The TFIIS central domain of human PHD finger protein 3 poses a mixed chemical problem. Its largely helical surface sets exposed hydrophobic side chains among lysines, arginines and acidic residues. How can an antibody cover the greasy parts without stranding a charge away from water?

The target sequence is: IRQSVRHSLKDILMKRLTDSNLKVPEEKAAKVATKIEKELFSFFRDTDAKYKNKYRSLMFNLKDPKNNILFKKVLKGEVTPDHLIRMSPEELASKELAAWRRRENRHTIEMIEKEQREVE

The starting antibody Fv is: VH: QVQLVQSGAEVKKPGSSVKVSCKASGGFSIYALISWVRQAPGQGLEYLGYIFLLLDEINYNEKFKGRVTITADKSTSTAYMELSSLRSEDTAVYYCAREIMLGYYDNTGFAVWGQGTMVTVSS VL: DVVMTQSPLSLPVTLGQPASISCRSSQSLVDSDGYNYLNWFQQRPGQSPRRLIYKISNRASGVPDRFSGSGSGTDFTLKISRVEAEDVGVYYCMQFNFDSMTFGQGTKLEIK

Folding the sequences together gives this model.
Amino acid sequence: IRQSVRHSLKDILMKRLTDSNLKVPEEKAAKVATKIEKELFSFFRDTDAKYKNKYRSLMFNLKDPKNNILFKKVLKGEVTPDHLIRMSPEELASKELAAWRRRENRHTIEMIEKEQREVE
Amino acid sequence: QVQLVQSGAEVKKPGSSVKVSCKASGGFSIYALISWVRQAPGQGLEYLGYIFLLLDEINYNEKFKGRVTITADKSTSTAYMELSSLRSEDTAVYYCAREIMLGYYDNTGFAVWGQGTMVTVSS
Amino acid sequence: DVVMTQSPLSLPVTLGQPASISCRSSQSLVDSDGYNYLNWFQQRPGQSPRRLIYKISNRASGVPDRFSGSGSGTDFTLKISRVEAEDVGVYYCMQFNFDSMTFGQGTKLEIK
């Protein structure tokens, strides 16, 4: 599982790097992905539910097309792997993005529930 | 205008397979998590697995591992659940349900359910 | 695996009277990481399940205010302040974890 996590993190970071104008060597995506996973395992000391949930949280915020900040900070070294694995869900998103997600979540729920009532 | 519309009822023989479809009439959000749940006659709800579109992540209930295959076609906004090696105890109504994930830890609790697909397994 | 245990499994109630359904989890669902939320669903006879309560106590849109959810840790409750004829059906609690999703056994609510 640990190798699969490293591979997934690398693929995400490589994709985001390629799609951006960031001036970072391509090899750094692989090195950062490996270091993130090593810090994650060192922190949890197991690949249990807590390890997996944190890994999925990181993948969500690194892959989310609406989060254009986190992956850049990680690739530039402004957020270290050790720091990254300790960040809360709100810290993983910018304040602006977190606020946008909350408005979108409320709007999406309201629209789903309104349309469900109209069908029923 | 989001509805989950499932394929029609099926009658199957033991040992065969069934593939149930679940189409989102308003399209798939990339934040959608589509789960499959079944209900045998007179019984409770039983989880089969999910697909989470943003991460391309698929998970199966261990009870059904090896017999269940979950897929999605994002271009047609359709999810599929295939159950193989059917037995009489697989007779059930099969539901798809959708959750919107707007942060990995902030979910909506299956706000939308399909109408259900009756699968009858008999000789 | 998280086991969800409901009680009672059968709940006959006099019309207009309160009803209370208990749901207990084998593990704590209170988590600062937020991935194990407790939800309640209603399934009327012949229908698909529908969401009543999500995240322990949030009433879904269109759900009458006579329905309320509460609880923390391992103990959760769905209350109906005054049962009406349309409330007949089976009620399920559910927890969601990306490694598993678990329903309670269901509570069949009937009018006496």

The structures and outcomes here are all model-based predictions, and none has been tested by experiment. Numbering runs sequentially along each chain and follows no antibody scheme. Each step makes substitutions in the template, the best design so far.

## Step 1: CDR-H2 and CDR-L1

How does heavy-chain E57→L/I58→T with light-chain D33→Y change predicted affinity? It probably raises it, and this variant becomes the template.

Light-chain D33 has no steady contact, whereas tyrosine hydrogen-bonds to target K54 and lies against S88 and P89. That reach may outweigh the salt bridge to target R56 lost with heavy-chain E57, though no substitution is tested alone. Heavy-chain position 58 stays out of contact.

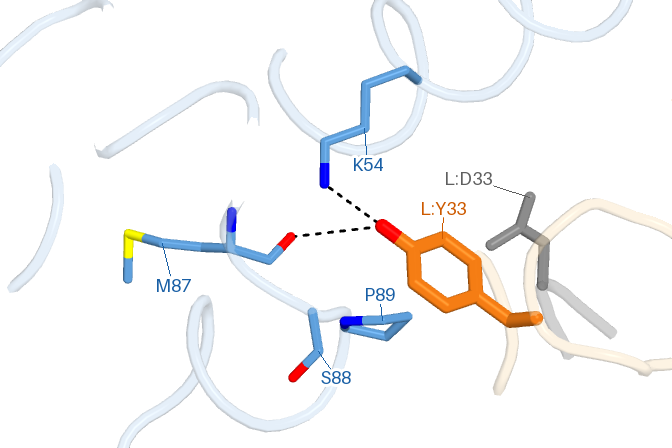
Light-chain D33→Y is shown near target K54, S88 and P89, with the old side chain gray, the new one orange and target residues blue. Only one of the repeated predictions is pictured each time, with dashes for its possible hydrogen bonds; only those that persist from model to model count as bonds in the text.

## Step 2: CDR-H1 and a proline

Is heavy-chain F28→L/A32→S/Y105→P a gain, a loss or neutral for predicted binding? Neutral, so the template stays.

The first two positions have no lasting contact before or after. Proline only grazes target P89, where tyrosine rests firmly, so that ring may be dispensable, or new contacts elsewhere may compensate.

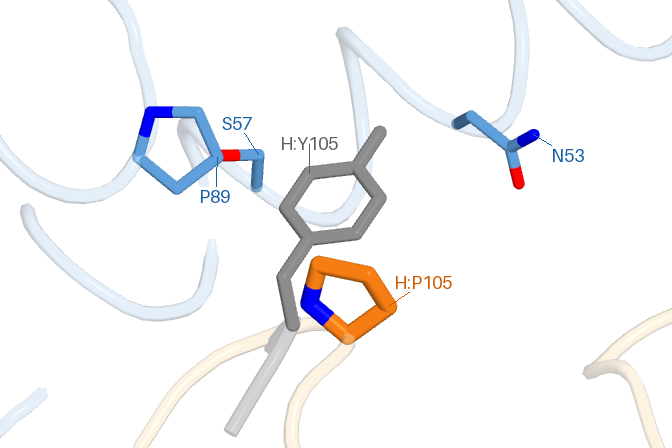
Heavy-chain Y105→P is shown with target N53, S57 and P89.

## Step 3: Arginine in CDR-H1

Suppose you order heavy-chain Y31→R/M101→V with light-chain F98→W: should you expect better or worse binding? Neither; it is about the same, and the template stands.

Arginine trades the tyrosine's packing and hydrogen bond for salt bridges to target D64, E96 and E115, but sits near the positive target K66. Valine settles against target F60, while tryptophan loosens contact with target R56. These exchanges plausibly cancel.

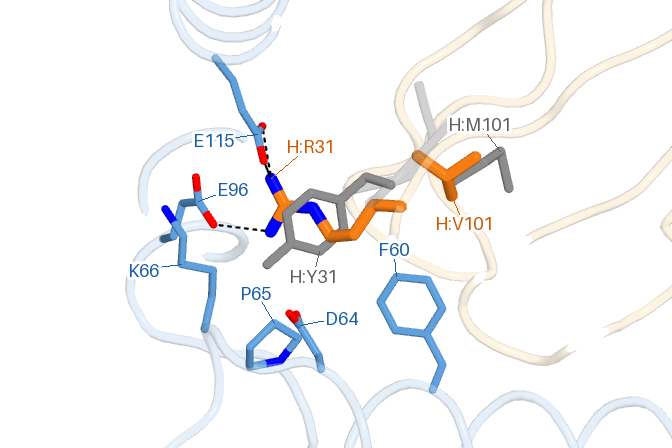
Heavy-chain Y31→R/M101→V appears with target F60, D64, K66, E96 and E115.

## Step 4: Alanine in CDR-H3

What does heavy-chain M101→L/Y104→A with light-chain F98→W do to modelled affinity? It probably lowers it slightly, so the template is unchanged.

Heavy-chain Y104 hydrogen-bonds to target N53 and spans N53, R56, S57 and F60. Alanine reaches only S57. The other two positions keep similar contacts, making the missing ring the likeliest cause.

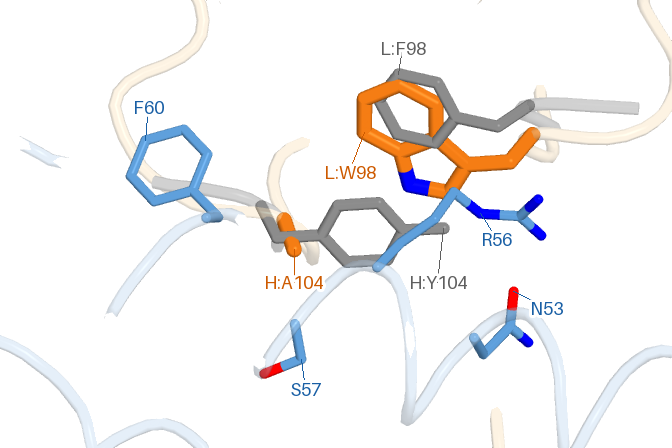
Heavy-chain Y104→A and light-chain F98→W appear with target N53, R56, S57 and F60.

## Step 5: Fewer polar side chains

How would you class heavy-chain T58→I/Y104→A/D106→L with light-chain F98→W: gain, loss or neutral? It is a predicted loss and is set aside.

Alanine again forfeits the hydrogen bond to target N53 and much of the packing, although the tryptophan now meets N53. Leucine removes an acid lying loosely near target R101, which may add to the cost. The isoleucine makes no steady contact.

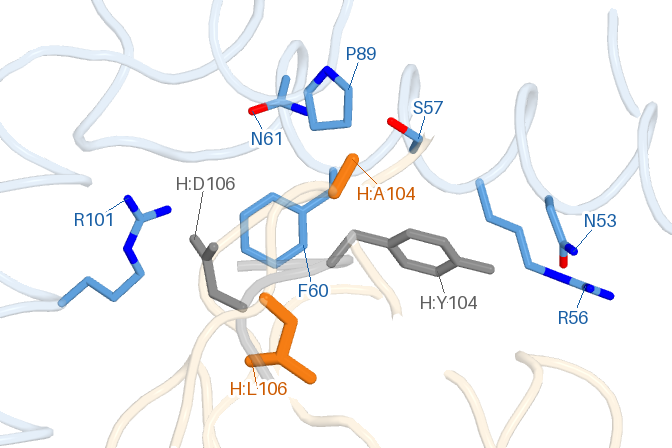
Heavy-chain Y104→A/D106→L is drawn with target N53, S57, F60, P89 and R101.

## Step 6: Adjacent prolines

Would heavy-chain M101→L/Y104→P/Y105→P with light-chain F98→W bind better or worse than the template? Neither, by prediction, and nothing carries forward.

Heavy-chain P104 loses the hydrogen bond to target N53 but, unlike alanine, holds both S57 and F60. Its ring may preserve enough nonpolar cover, and a new hydrogen bond from heavy-chain D106 to target N105 may help.

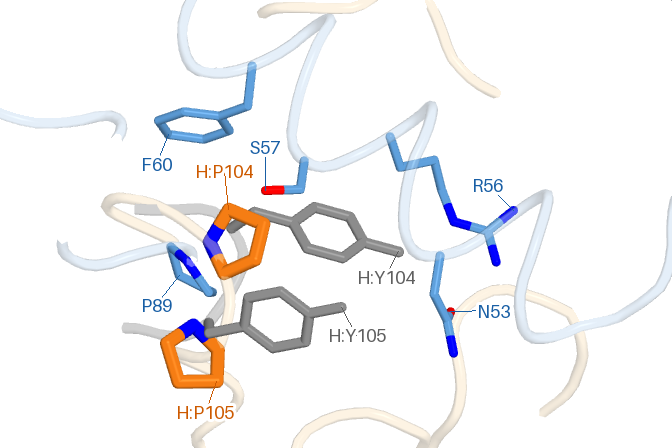
Heavy-chain Y104→P/Y105→P is shown with target N53, S57, F60 and P89.

## Step 7: Two aspartates

How does predicted affinity respond to heavy-chain Y105→D with light-chain V30→L/S32→D/F98→W? It probably rises, and all four substitutions enter the template.

Heavy-chain D105 keeps contact with target P89 and adds a salt bridge to R101. The light-chain substitutions touch little or nothing, so charge pairing is a reasonable explanation. However, the antibody also shifts, bringing light-chain Y35 against target N53.

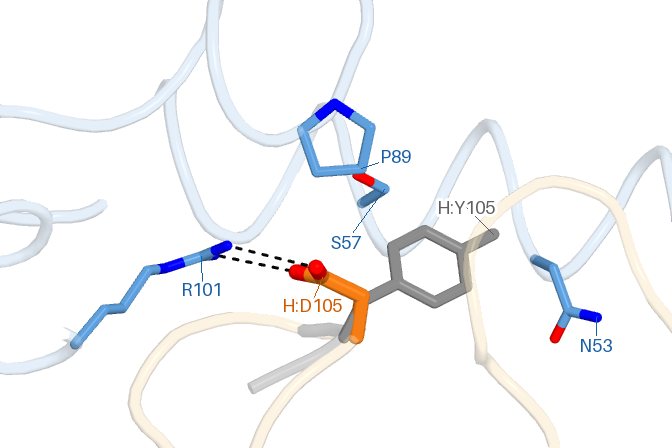
Heavy-chain Y105→D appears with target N53, S57, P89 and R101.

## Step 8: Tyrosine and asparagine

Gain, loss or neutral for heavy-chain N107→Y with light-chain Y37→N/I56→V? A loss in computed binding, so the template remains.

The backbone hydrogen bond between heavy-chain N107 and target R106 disappears, and tyrosine finds no partner. Neither light-chain position holds the target directly, so any effect there is probably indirect, perhaps through loop shape.

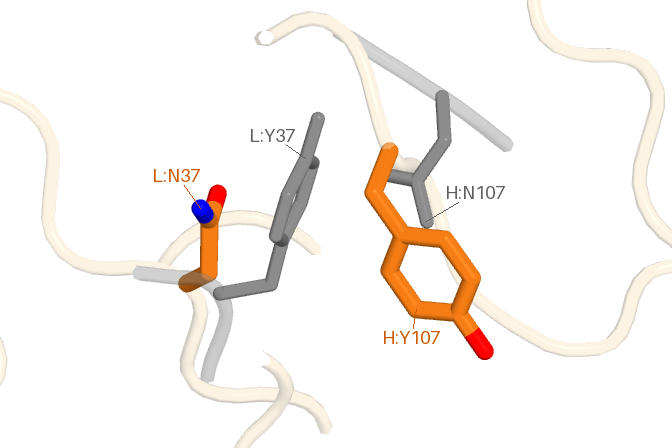
Heavy-chain N107→Y and light-chain Y37→N are shown with the old binder laid onto the new pose and no target residue close enough to draw.

## Step 9: Leucine, tryptophan and lysine

If you order heavy-chain F52→L/N107→W with light-chain A60→K, do you get a better or worse binder? Worse; predicted binding drops, and the variant is discarded.

Leucine only brushes target F60, where phenylalanine offers a broad aromatic face. Tryptophan makes no steady contact, and lysine scarcely reaches target T108. As the pose moves, heavy-chain D105 also loses its salt bridge, leaving several possible culprits.

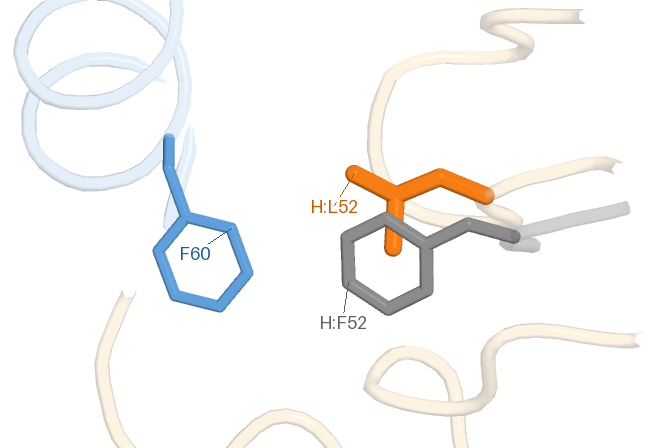
Heavy-chain F52→L is shown beside target F60.

## Step 10: CDR-H3 and CDR-L3

Which way does heavy-chain Y104→A/D106→L with light-chain M101→A move affinity? It is predicted to fall sharply, and the template is retained.

Losing the tyrosine removes hydrogen bonds to target N53 and R56. In this template heavy-chain D106 also pairs with target R106, and both that salt bridge and the neighbouring one to target R101 vanish. The loop appears to lose several anchors together; the light-chain position has no steady contact.

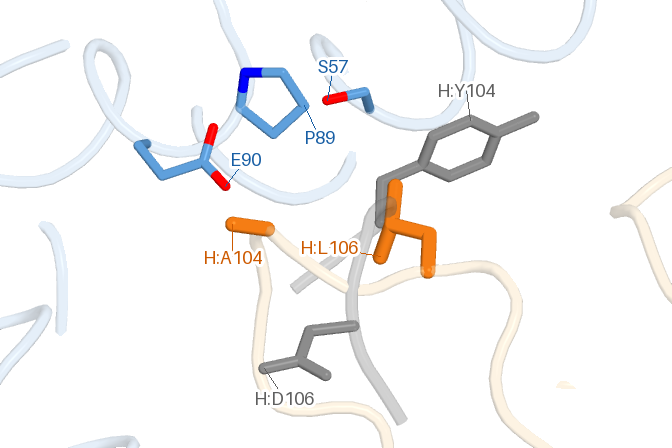
Heavy-chain Y104→A/D106→L appears with target S57, P89 and E90, the old binder overlaid on the new pose.

## Step 11: Four loops at once

Does heavy-chain Y31→D/G103→L with light-chain S61→N/D99→L count as gain, loss or neutral? It is a large predicted loss and is not kept.

No reliable pose emerges, so we can reason only from the old contacts. Aspartate would put negative charge beside target D64, and light-chain L99 cannot keep the salt bridge to target R56. Replacing glycine might also strain CDR-H3.

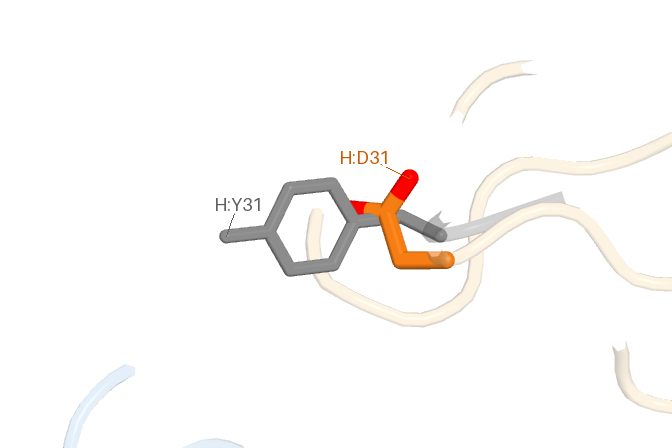
Heavy-chain Y31→D is shown with the old binder overlaid on the new pose and no target residue near enough to draw.

## Step 12: Valine and lysine

Should you expect heavy-chain M101→V/N107→K to bind better or worse? Slightly better, by prediction, and it becomes the template.

The substituted residues' contacts do not explain this: valine merely skims target F60, as methionine does, and lysine gives up the backbone hydrogen bond to target R106. The benefit may come from the shifted pose, in which heavy-chain Y104 regains target F60 and heavy-chain L102 meets target E104.

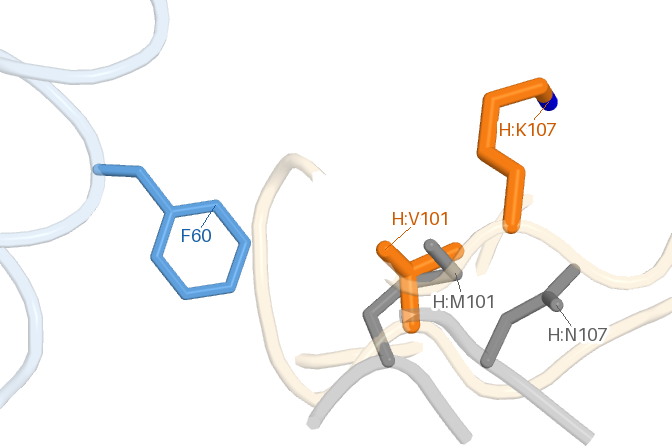
Heavy-chain M101→V/N107→K is drawn with target F60.

## Step 13: Two histidines

How does heavy-chain I30→L/L102→H with light-chain Y35→H/D99→E change modelled affinity? It probably lowers it, so the template stays.

Heavy-chain L102 nestles against target W100, R101 and E104, whereas the more polar histidine lies by target K66 and I112. Light-chain H35 largely lets go of target N53. The two conservative substitutions keep their contacts, which points toward the histidines.

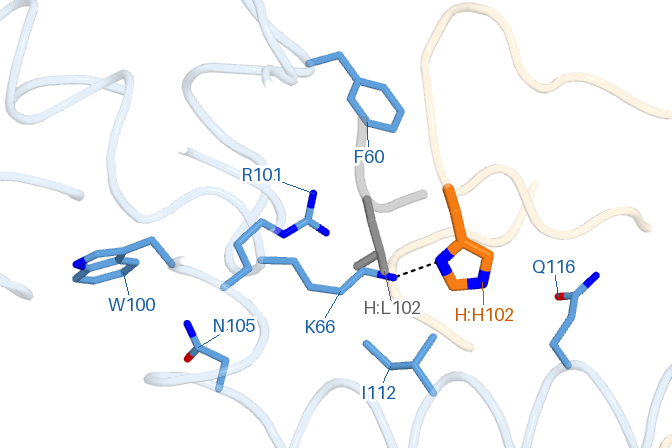
Heavy-chain L102→H appears with target K66, W100, R101 and I112.

## Step 14: Revisiting earlier residues

Is heavy-chain V101→A/D105→Y with light-chain D32→S/Y33→D a gain, a loss or neutral? Predicted binding is about the same, and the template holds.

Three substitutions restore starting residues. Heavy-chain Y105 rests on target S57 and P89, while light-chain D33 hydrogen-bonds to target N53. The residues they replace therefore seem inessential in this setting, a warning against crediting earlier gains to single contacts.

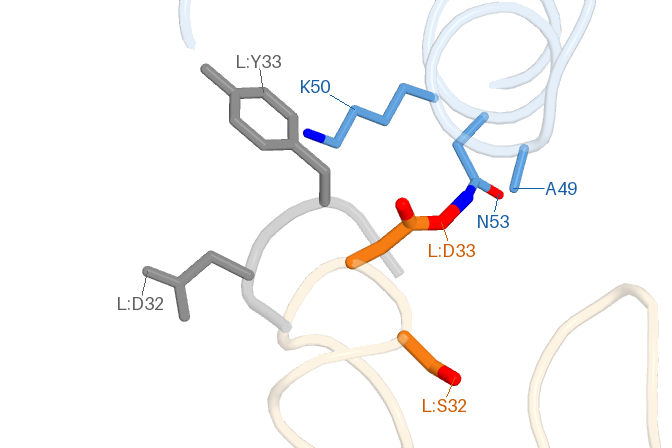
Light-chain D32→S/Y33→D appears with target A49, K50 and N53, the old binder laid onto the new pose.

## Step 15: Tryptophans in new places

Would ordering heavy-chain Y31→W with light-chain D31→W/S61→R/W98→Q give you better or worse binding? Far worse, by prediction, and the variant is dropped.

The new contacts look generous and do not explain the fall: heavy-chain W31 spreads across target F60, D64, L97 and W100, and light-chain R61 pairs with target E115. The cost may lie in the altered pose, which separates heavy-chain D56 from target K63 and heavy-chain L102 from target W100.

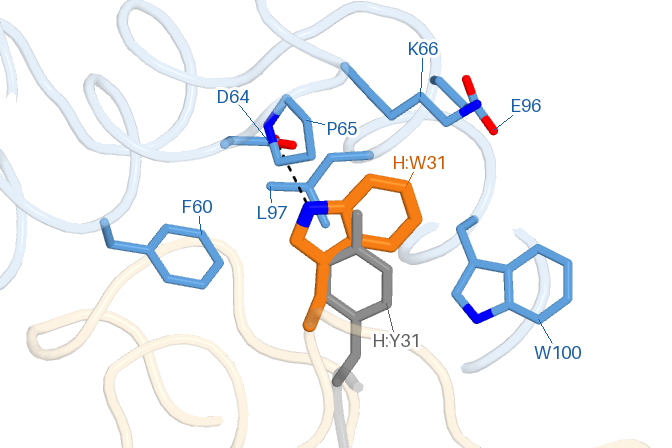
Heavy-chain Y31→W is shown with target F60, D64, K66, L97 and W100.

## What does this target want?

The best design is the template from step 12, predicted to bind far better than the start. It carries heavy-chain E57→L/I58→T/M101→V/Y105→D/N107→K and light-chain V30→L/S32→D/D33→Y/F98→W.

Its sequence is: VH: QVQLVQSGAEVKKPGSSVKVSCKASGGFSIYALISWVRQAPGQGLEYLGYIFLLLDLTNYNEKFKGRVTITADKSTSTAYMELSSLRSEDTAVYYCAREIVLGYDDKTGFAVWGQGTMVTVSS VL: DVVMTQSPLSLPVTLGQPASISCRSSQSLLDDYGYNYLNWFQQRPGQSPRRLIYKISNRASGVPDRFSGSGSGTDFTLKISRVEAEDVGVYYCMQFNWDSMTFGQGTKLEIK

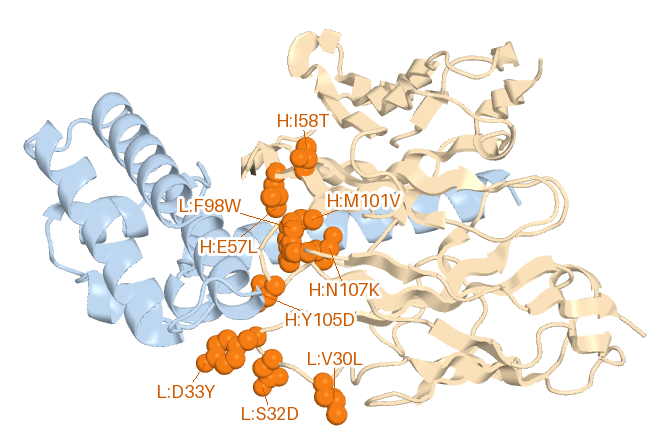
The final complex shows the target in pale blue, the binder in pale orange and side chains that differ from the start as orange spheres.

The predictions favor a hydrophobic centre, with heavy-chain F52 and L54 on target F60 and heavy-chain L102 against target W100. Heavy-chain Y104 joins packing to hydrogen bonds with target N53 and R56, and light-chain Y35 adds another ring beside target N53. Around these, they favor matched polar partners: heavy-chain D56 for target K63, light-chain D99 for target R56, and a hydrogen-bond donor such as heavy-chain Y31 for target D64. Heavy-chain position 105 and light-chain position 33 appear more tolerant.

Because substitutions always come in groups, the cautions are inferences. On the heavy chain, the predictions argue against alanine at 104, histidine at 102, leucine at 52 or 106, large aromatics at 107, and aspartate or tryptophan at 31. They also discourage added bulk that makes new contacts while displacing the established ones.